# Shaping a nanobody against a helical face of P-II

A tyrosine, with a second tyrosine next to it in the chain, marks one helical face of the cyanobacterial nitrogen regulatory protein P-II. This protein is the target, and the binder is a nanobody of 124 residues.

Target sequence: MKRLDLIFSERELDAIVKVLESAGVPGYTVMKHATGRGPETIVSEDMEFSGLGANAHVIVFCDDEIINKIRVNVRSILSYYGGVAYVSEATEL

Starting nanobody: QVQLVESGGGMVQPGGSLRLSCAASGFTFSERNMSWVRRAPGKGPEWVSTILPLGIPKSYADSVKGRFTISRDNAKNTLYLQMNSLKPEDTALYYCTAASPFAKKGDLDAIDYWGQGTQVTVSS

Co-folded model of the target and the binder:
């Protein structure tokens, strides 16, 4: 089983969610209003006033078949608008 | 062979509308970021709009936001640009382009394929 972590601007959340839902992911968790600093991305907006400039963190647990279905569309969004995606191994407890 | 063939250009008065089409062949259209780039007389190329493979997200240059709508039909390998409320400054040769799959926004150097362009002229 794989764990997918996506971190990107909240502005792109609707697009990312549509990709995930179209691929038939078993579920996903969205954490909004994330702040931080990445290699290419600085979250500079105040979270208390806006949140529109903040990041989202999306977590998905799925198999390789689902990862392969979403790879092109997710990478295109994150490459074009900024963001990161990491896949790691996961074992259900 | 890769082909990008634009159509739908022409002459129109200010405030008018045009719809551009681009027929694509010779590559996997559904996996490419597609863009419109225009070249006005005496100017260099200017990015107009981009649409990502799934048809979302879409982005627009500030000069065309609210007036232009980009769309694609992956089943027909066709890119579109609906241009409303046209202005004289929209007069240009409009190119259909396909970017590298991982091109960053606004990177004209990451365009793999260019069409021949279709002329749009907005004048009284």

All structures and binding outcomes here are computational estimates, and none has been measured. Numbering runs sequentially along each chain and follows no antibody scheme. In each round, a script mutates the running best in its binding loops (CDR1, CDR2 and CDR3). The first running best is the starting nanobody, which has no reliably predicted position on the target.

## Round 1: Ile56Trp/Lys105Phe

Aromatic rings replace Ile56 in the binder's CDR2 and Lys105 in its CDR3, neither of which has an assignable partner. Predicted binding is weaker. The variant also lacks a dependable pose, so contacts cannot explain the loss.

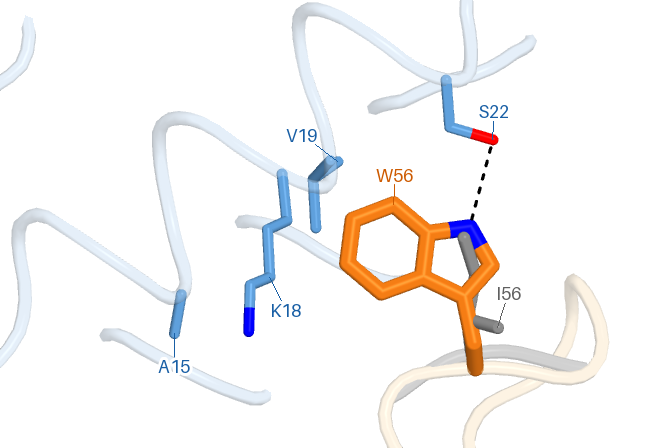
Ile56Trp near target Lys18 and Val19, with the old binder laid onto the new pose (old side chain gray, new one orange, target residues blue). In every panel, a dashed line is a polar contact in that particular model; the text goes by what most predictions agree on, which may be fewer bonds.

## Round 2: Leu52Ile/Pro53Ser

In CDR2, isoleucine moves a side-chain branch closer to the backbone, while serine removes the constraint of a proline ring. The pair ranks worse and is dropped. A looser loop could be responsible, but there is no trustworthy interface to check.

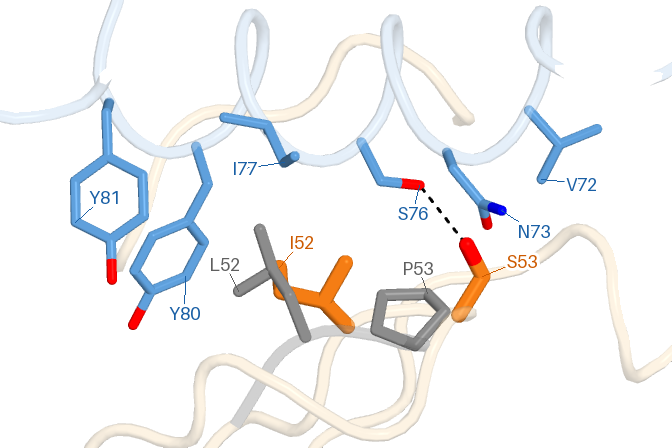
Leu52Ile/Pro53Ser with target Asn73, Ser76 and Ile77.

## Round 3: Pro57Tyr/Ala103Leu

Another CDR2 proline becomes tyrosine, and a small CDR3 alanine grows to leucine. The result is a poorer predicted binder than the start. Its placement remains uncertain despite the added bulk.

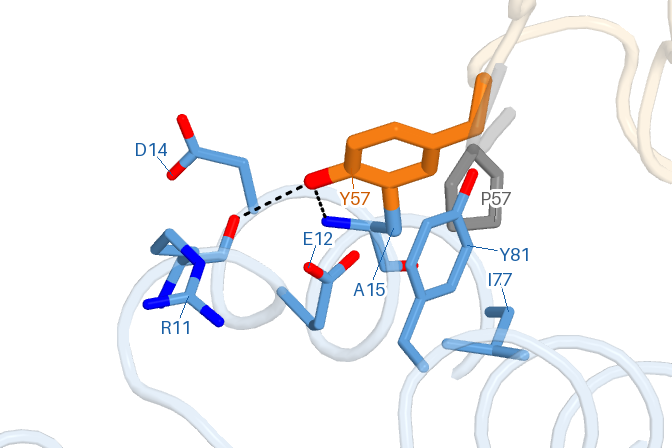
Pro57Tyr with target Ala15, Ile77 and Tyr81.

## Round 4: Leu54Tyr

Leu54 of CDR2 exchanges its aliphatic side chain for a phenol ring. This single mutation ranks worse, with no settled pose to show why.

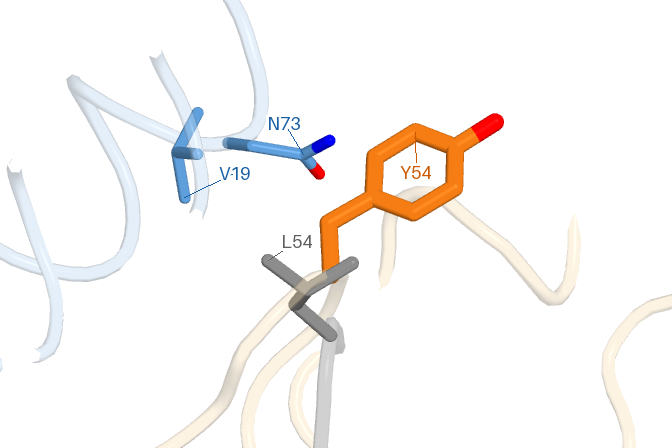
Leu54Tyr beside target Val19 and Asn73.

## Round 5: Lys104Thr

A short, neutral threonine takes the place of the long, positively charged Lys104 in CDR3. The variant is expected to be a weaker binder. Whether length or charge matters is unclear, since neither residue has reliable contacts.

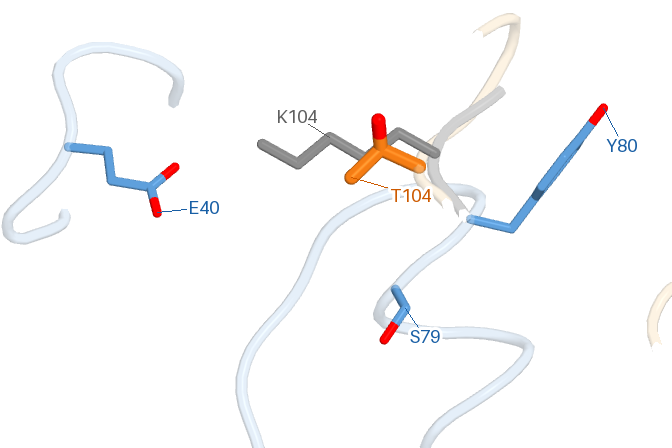
Lys104Thr with target Glu40, Ser79 and Tyr80.

## Round 6: Leu52Val/Ser59Ala

Two CDR2 side chains are trimmed, one by a carbon and the other by a hydroxyl. Predicted binding weakens, and the uncertain complex offers no explanation.

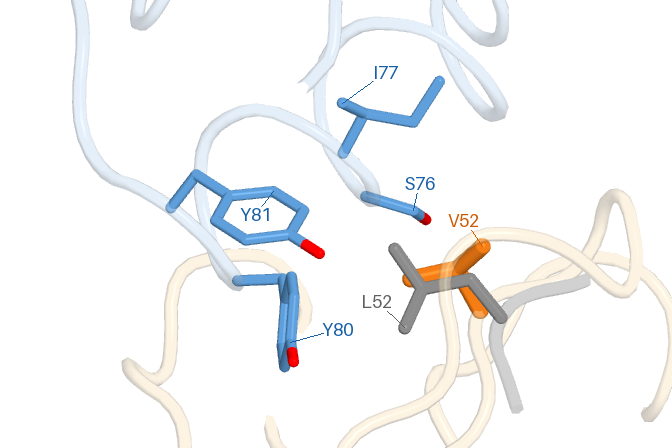
Leu52Val near target Ser76, Ile77, Tyr80 and Tyr81.

## Round 7: Pro101Asn/Lys105Leu

CDR3 trades a rigid proline for a polar amide and a charged lysine for a hydrocarbon side chain. This design ranks worse and cannot be placed with confidence. The starting nanobody remains the running best.

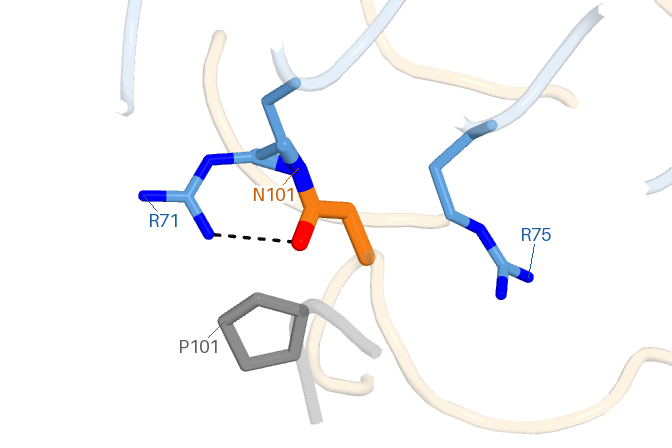
Pro101Asn near target Arg71 and Arg75, with the old binder laid onto the new pose.

## Round 8: Lys58Leu

Lys58 in CDR2, which has no defined partner, becomes leucine. Predicted binding is stronger, and the variant takes over as the running best.

A credible pose now emerges. The binder's Leu58 rests against target Ile77, Tyr80 and Tyr81, and its backbone forms a hydrogen bond to Tyr81. An isoleucine and two aromatic rings offer a largely nonpolar surface, which leucine can probably cover without the cost of stripping water from a charged amine.

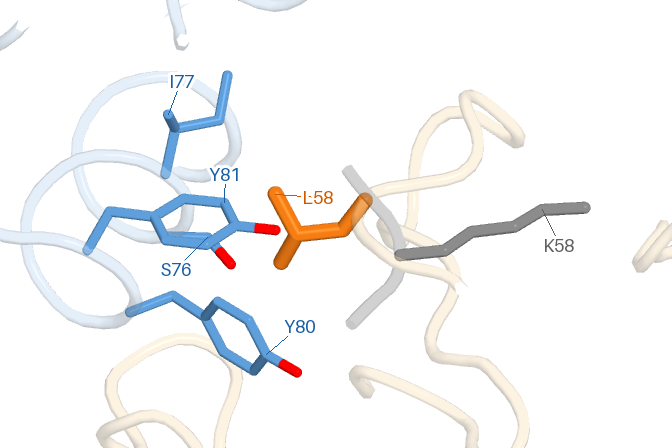
Lys58Leu with target Ser76, Ile77, Tyr80 and Tyr81.

## Round 9: Leu52His/Lys104Arg

The binder's Leu52 lies against target Ile77, while its Lys104 only grazes Ser79 and Tyr80. Changing them to histidine and arginine gives a better predicted binder, and both mutations are carried forward.

His52 contacts target Val19 and Asn73, with hydrogen bonds to Ser76 and the Asn73 backbone. Arg104 stays peripheral, brushing target Ser79, Tyr80 and Gly82. Elsewhere, the binder's Leu54 gains Ser22 and Ala23 as partners but gives up Val19 and a backbone hydrogen bond to Asn73. Target Ser76 meets the binder's Phe102 and loses its hydrogen bond with Asn33.

Histidine seems the likelier contributor, because its ring can both pack and hydrogen-bond on a surface of mixed polarity, but this round does not separate the two mutations.

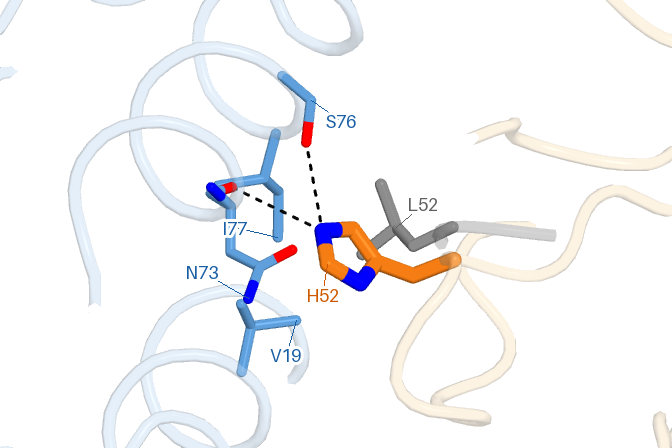
Leu52His among target Val19, Asn73, Ser76 and Ile77.

## Round 10: Ile56Val/Lys105Glu

Valine shortens the binder's Ile56, which leans on target Lys18 and Val19. Glutamate reverses the charge of Lys105, which lies along target Tyr80 and shares a backbone-to-backbone hydrogen bond with it. The variant ranks far worse and no longer has a reliable pose. Reduced nonpolar contact, the new negative charge or both may be responsible.

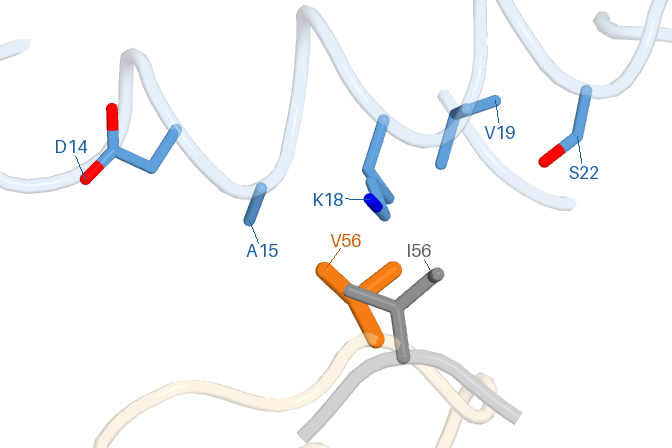
Ile56Val near target Ala15, Lys18 and Val19.

## Round 11: Leu58Ala

The binder's Leu58, in contact with target Ile77, Tyr80 and Tyr81, is cut back to a methyl side chain. Predicted binding is much weaker, and the placement becomes uncertain. Alanine has the same backbone groups available for hydrogen bonding, so this lone mutation suggests that leucine's nonpolar bulk helps anchor the complex.

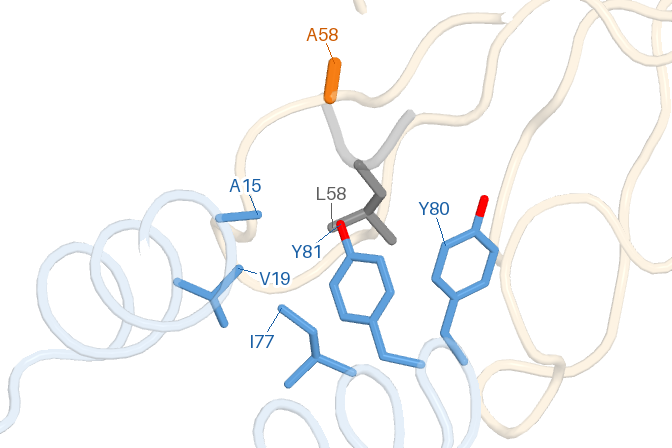
Leu58Ala near target Ile77, Tyr80 and Tyr81, with the variant laid onto the earlier design's pose.

## Round 12: Leu54Ile/Phe102Trp

In the running best, Leu54 touches target Ser22, Ala23 and Asn73, and Phe102 touches Arg75 and Ser76. With isoleucine and tryptophan in their places, the design ranks worse and is set aside.

Ile54 meets target Val19 instead, Trp102 keeps only Arg75, and the binder's His52 picks up Ile77. Both replacements are still hydrophobic, which points to shape as the likely difficulty at one or both positions.

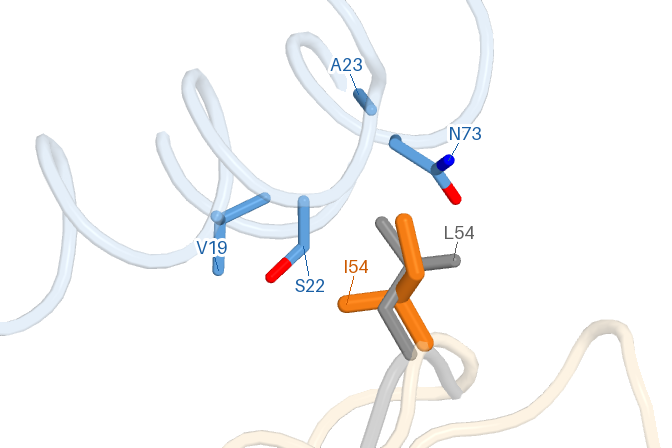
Leu54Ile with target Val19, Ser22, Ala23 and Asn73.

## Round 13: Asn33Asp/Leu58Tyr

Asn33 in CDR1, just within reach of target Tyr80, becomes acidic, and the binder's Leu58, seated on Ile77 and the two tyrosines, becomes aromatic. The variant is a far poorer predicted binder, with no dependable pose. A carboxylate may be costly to bury beside Tyr80, or a tyrosine may be too large for the space that leucine fills.

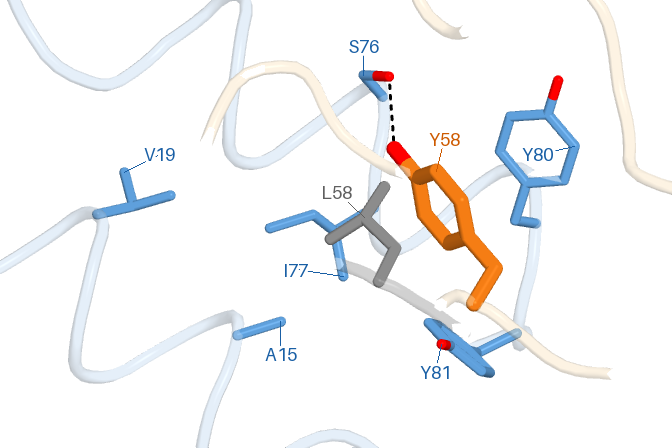
Leu58Tyr with target Ile77, Tyr80 and Tyr81.

## Round 14: Leu54Gly

Glycine removes the side chain with which the binder's Leu54 reaches target Ser22, Ala23 and Asn73. This design is expected to be a much weaker binder, and its position on the target is unresolved. Leucine probably helps by bridging two helical stretches of the target, and glycine may also leave CDR2 too flexible.

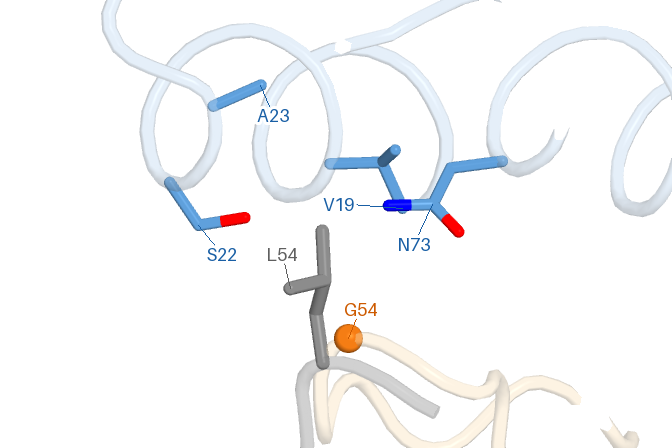
Leu54Gly beside target Val19, Ser22, Ala23 and Asn73.

## Round 15: Asn33Leu/Ala103Thr

Leucine replaces the binder's Asn33, which skims target Tyr80, and threonine replaces Ala103, which skims Ser79 and Tyr80. The pair ranks better and becomes part of the running best.

Leu33 now presses against target Tyr80, while Thr103 remains as marginal as the alanine. In CDR3, the Pro101 backbone gains a hydrogen bond to target Ser76, and Phe102 reaches Val72. The binder's Leu58 loses contact with Ile77. Fuller nonpolar cover of the Tyr80 ring is a plausible reason for the gain, although threonine could contribute by adjusting CDR3.

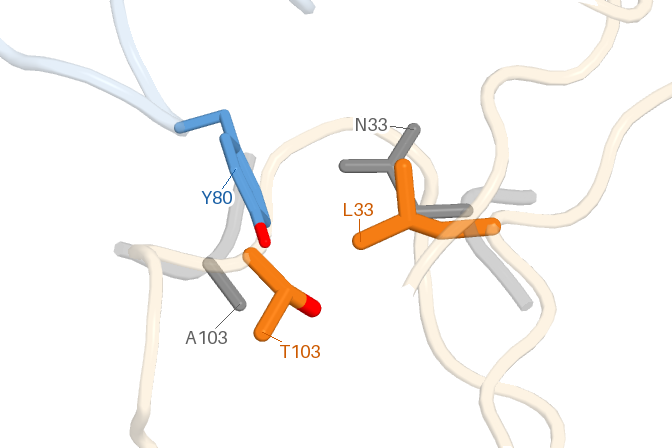
Asn33Leu/Ala103Thr with target Tyr80.

## Round 16: Leu58Ile/Phe102Tyr

The binder's Leu58, on target Tyr80 and Tyr81, changes to its isomer, and Phe102, on Val72, Arg75 and Ser76, acquires a hydroxyl. Predicted binding is far weaker, and no reliable pose survives. Isoleucine's branching may fit the tyrosines poorly, or the hydroxyl may be buried without a partner. Either mutation could account for the loss.

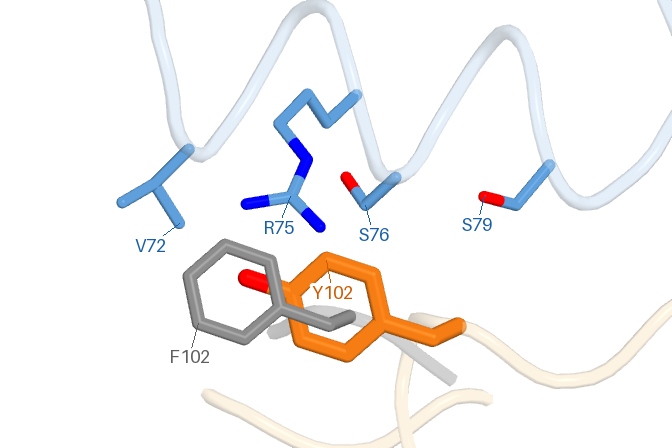
Phe102Tyr near target Val72, Arg75, Ser76 and Ser79.

## Round 17: His52Leu/Leu58Ala

The binder's His52, which contacts target Val19 and Asn73 and hydrogen-bonds to Ser76, reverts to leucine, while Leu58 on the tyrosine pair shrinks to alanine. The combination ranks far worse.

Leu52 lies against target Ser76, Ile77 and Tyr80 without a hydrogen bond, and Ala58 hardly reaches Tyr81. Other CDR2 contacts shift: Pro57 settles onto target Ala15, Ile77 and Tyr81, Leu54 leaves Ser22 and Ala23, and Ile56 leaves Val19. Leu58Ala is very costly by itself in round 11, so it may explain much of this result.

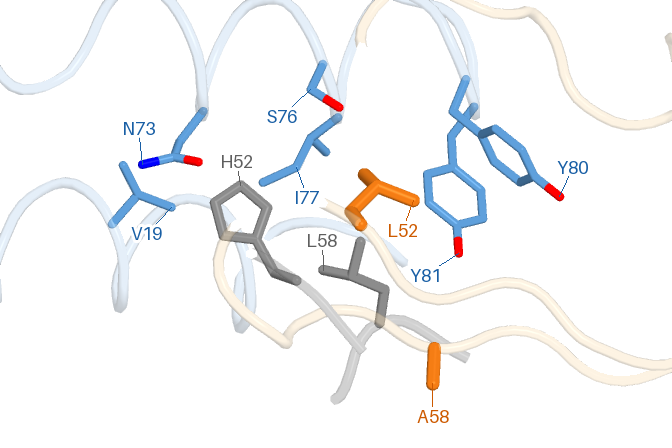
His52Leu/Leu58Ala with target Asn73, Ser76, Ile77, Tyr80 and Tyr81.

## Round 18: His52Val/Arg104Leu

Valine replaces the binder's His52, the hydrogen-bond partner of target Ser76, and leucine replaces Arg104, at the fringe of Ser79 and Tyr80. A much poorer predicted binder results.

Val52 makes only glancing contact with target Asn73, Ser76 and Ile77, and Leu104 remains at the fringe. Target Asn73 gains contact with the binder's Pro53 and a hydrogen bond to the Leu54 backbone. Leu54 also trades Ala23 for Val19, while Phe102 loses Val72 and Ser76. Valine is probably too short and nonpolar to stand in for histidine, though losing arginine's charge may also matter.

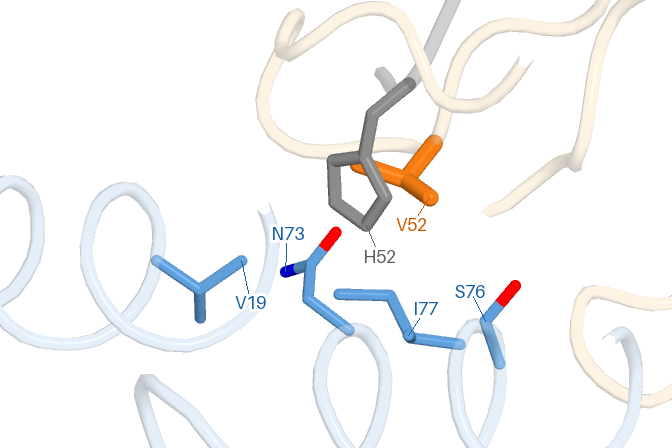
His52Val among target Val19, Asn73, Ser76 and Ile77.

## Round 19: Leu58Lys/Thr103Ala

Two binder residues return to their starting identities: Leu58, which covers target Tyr80 and Tyr81, and Thr103, which lightly touches Ser79 and Tyr80. Predicted binding is much weaker, and the running best stands.

Lys58 keeps the backbone hydrogen bond to target Tyr81 but loses the packing, and Ala103 has no consistent partner. The binder's His52 moves from Val19 and Asn73 to Ile77, and Leu54 leaves Ser22. Its Ile56 gains Ala15, and the Thr50 backbone bonds to Tyr80. Together with rounds 8 and 11, this suggests that the backbone hydrogen bond at position 58 cannot make up for lost leucine packing.

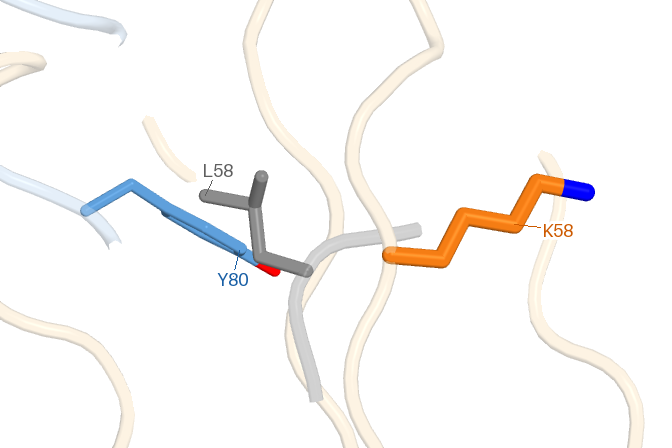
Leu58Lys beside target Tyr80, with the old binder laid onto the new pose.

## The resulting design: Asn33Leu/Leu52His/Lys58Leu/Ala103Thr/Lys104Arg

The overall best is the design from round 15, which also carries the mutations of rounds 8 and 9. It ranks far better than the start and has a confidently predicted interface.

Final nanobody: QVQLVESGGGMVQPGGSLRLSCAASGFTFSERLMSWVRRAPGKGPEWVSTIHPLGIPLSYADSVKGRFTISRDNAKNTLYLQMNSLKPEDTALYYCTAASPFTRKGDLDAIDYWGQGTQVTVSS

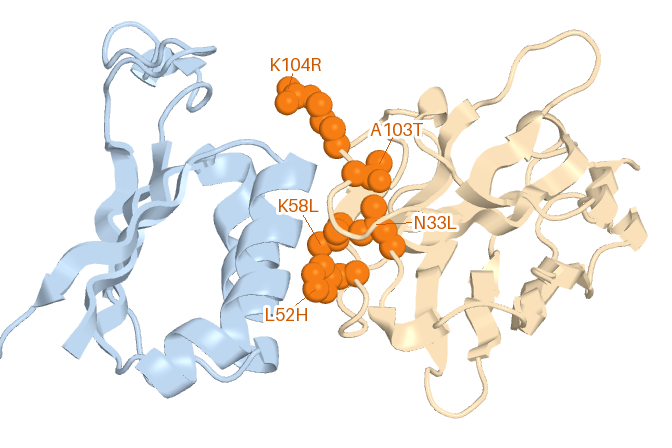
The whole final complex, with the target pale blue, the binder pale orange and the side chains that differ from the start as orange spheres.

## What this target wants from a binder

The predictions favor a binder that surrounds target Tyr80. The binder's Leu33, Thr50, Leu58, Ser59 and Lys105 all lie against it, with hydrogen bonds from Thr50, Ser59 and the Lys105 backbone. The clearest preference is for leucine at position 58, which spans both target tyrosines. Lysine and alanine fare worse there in isolation, as do tyrosine and isoleucine in paired mutations.

Across the rest of the site, the favored binder has a hydrogen-bonding ring, His52, facing Ser76, and aliphatic side chains on the neighboring helix: Leu54 on Ser22 and Ala23, and Ile56 on Lys18 and Val19. Its Phe102 lays a plain aromatic ring over Val72, Arg75 and Ser76, beside the Pro101 backbone bond to Ser76. Among these, only Leu54 is supported by single mutations. The binder's Thr103 and Arg104 make little contact, and their own value is untested.

The predictions argue against charge or a small side chain at position 58, and against glycine or tyrosine at 54. They also discourage, on evidence from paired mutations, acidic residues at 33 and 105 and aliphatic ones at 52. Even conservative pairs of swaps weaken predicted binding, so this face appears to select for side-chain shape as well as hydrophobicity.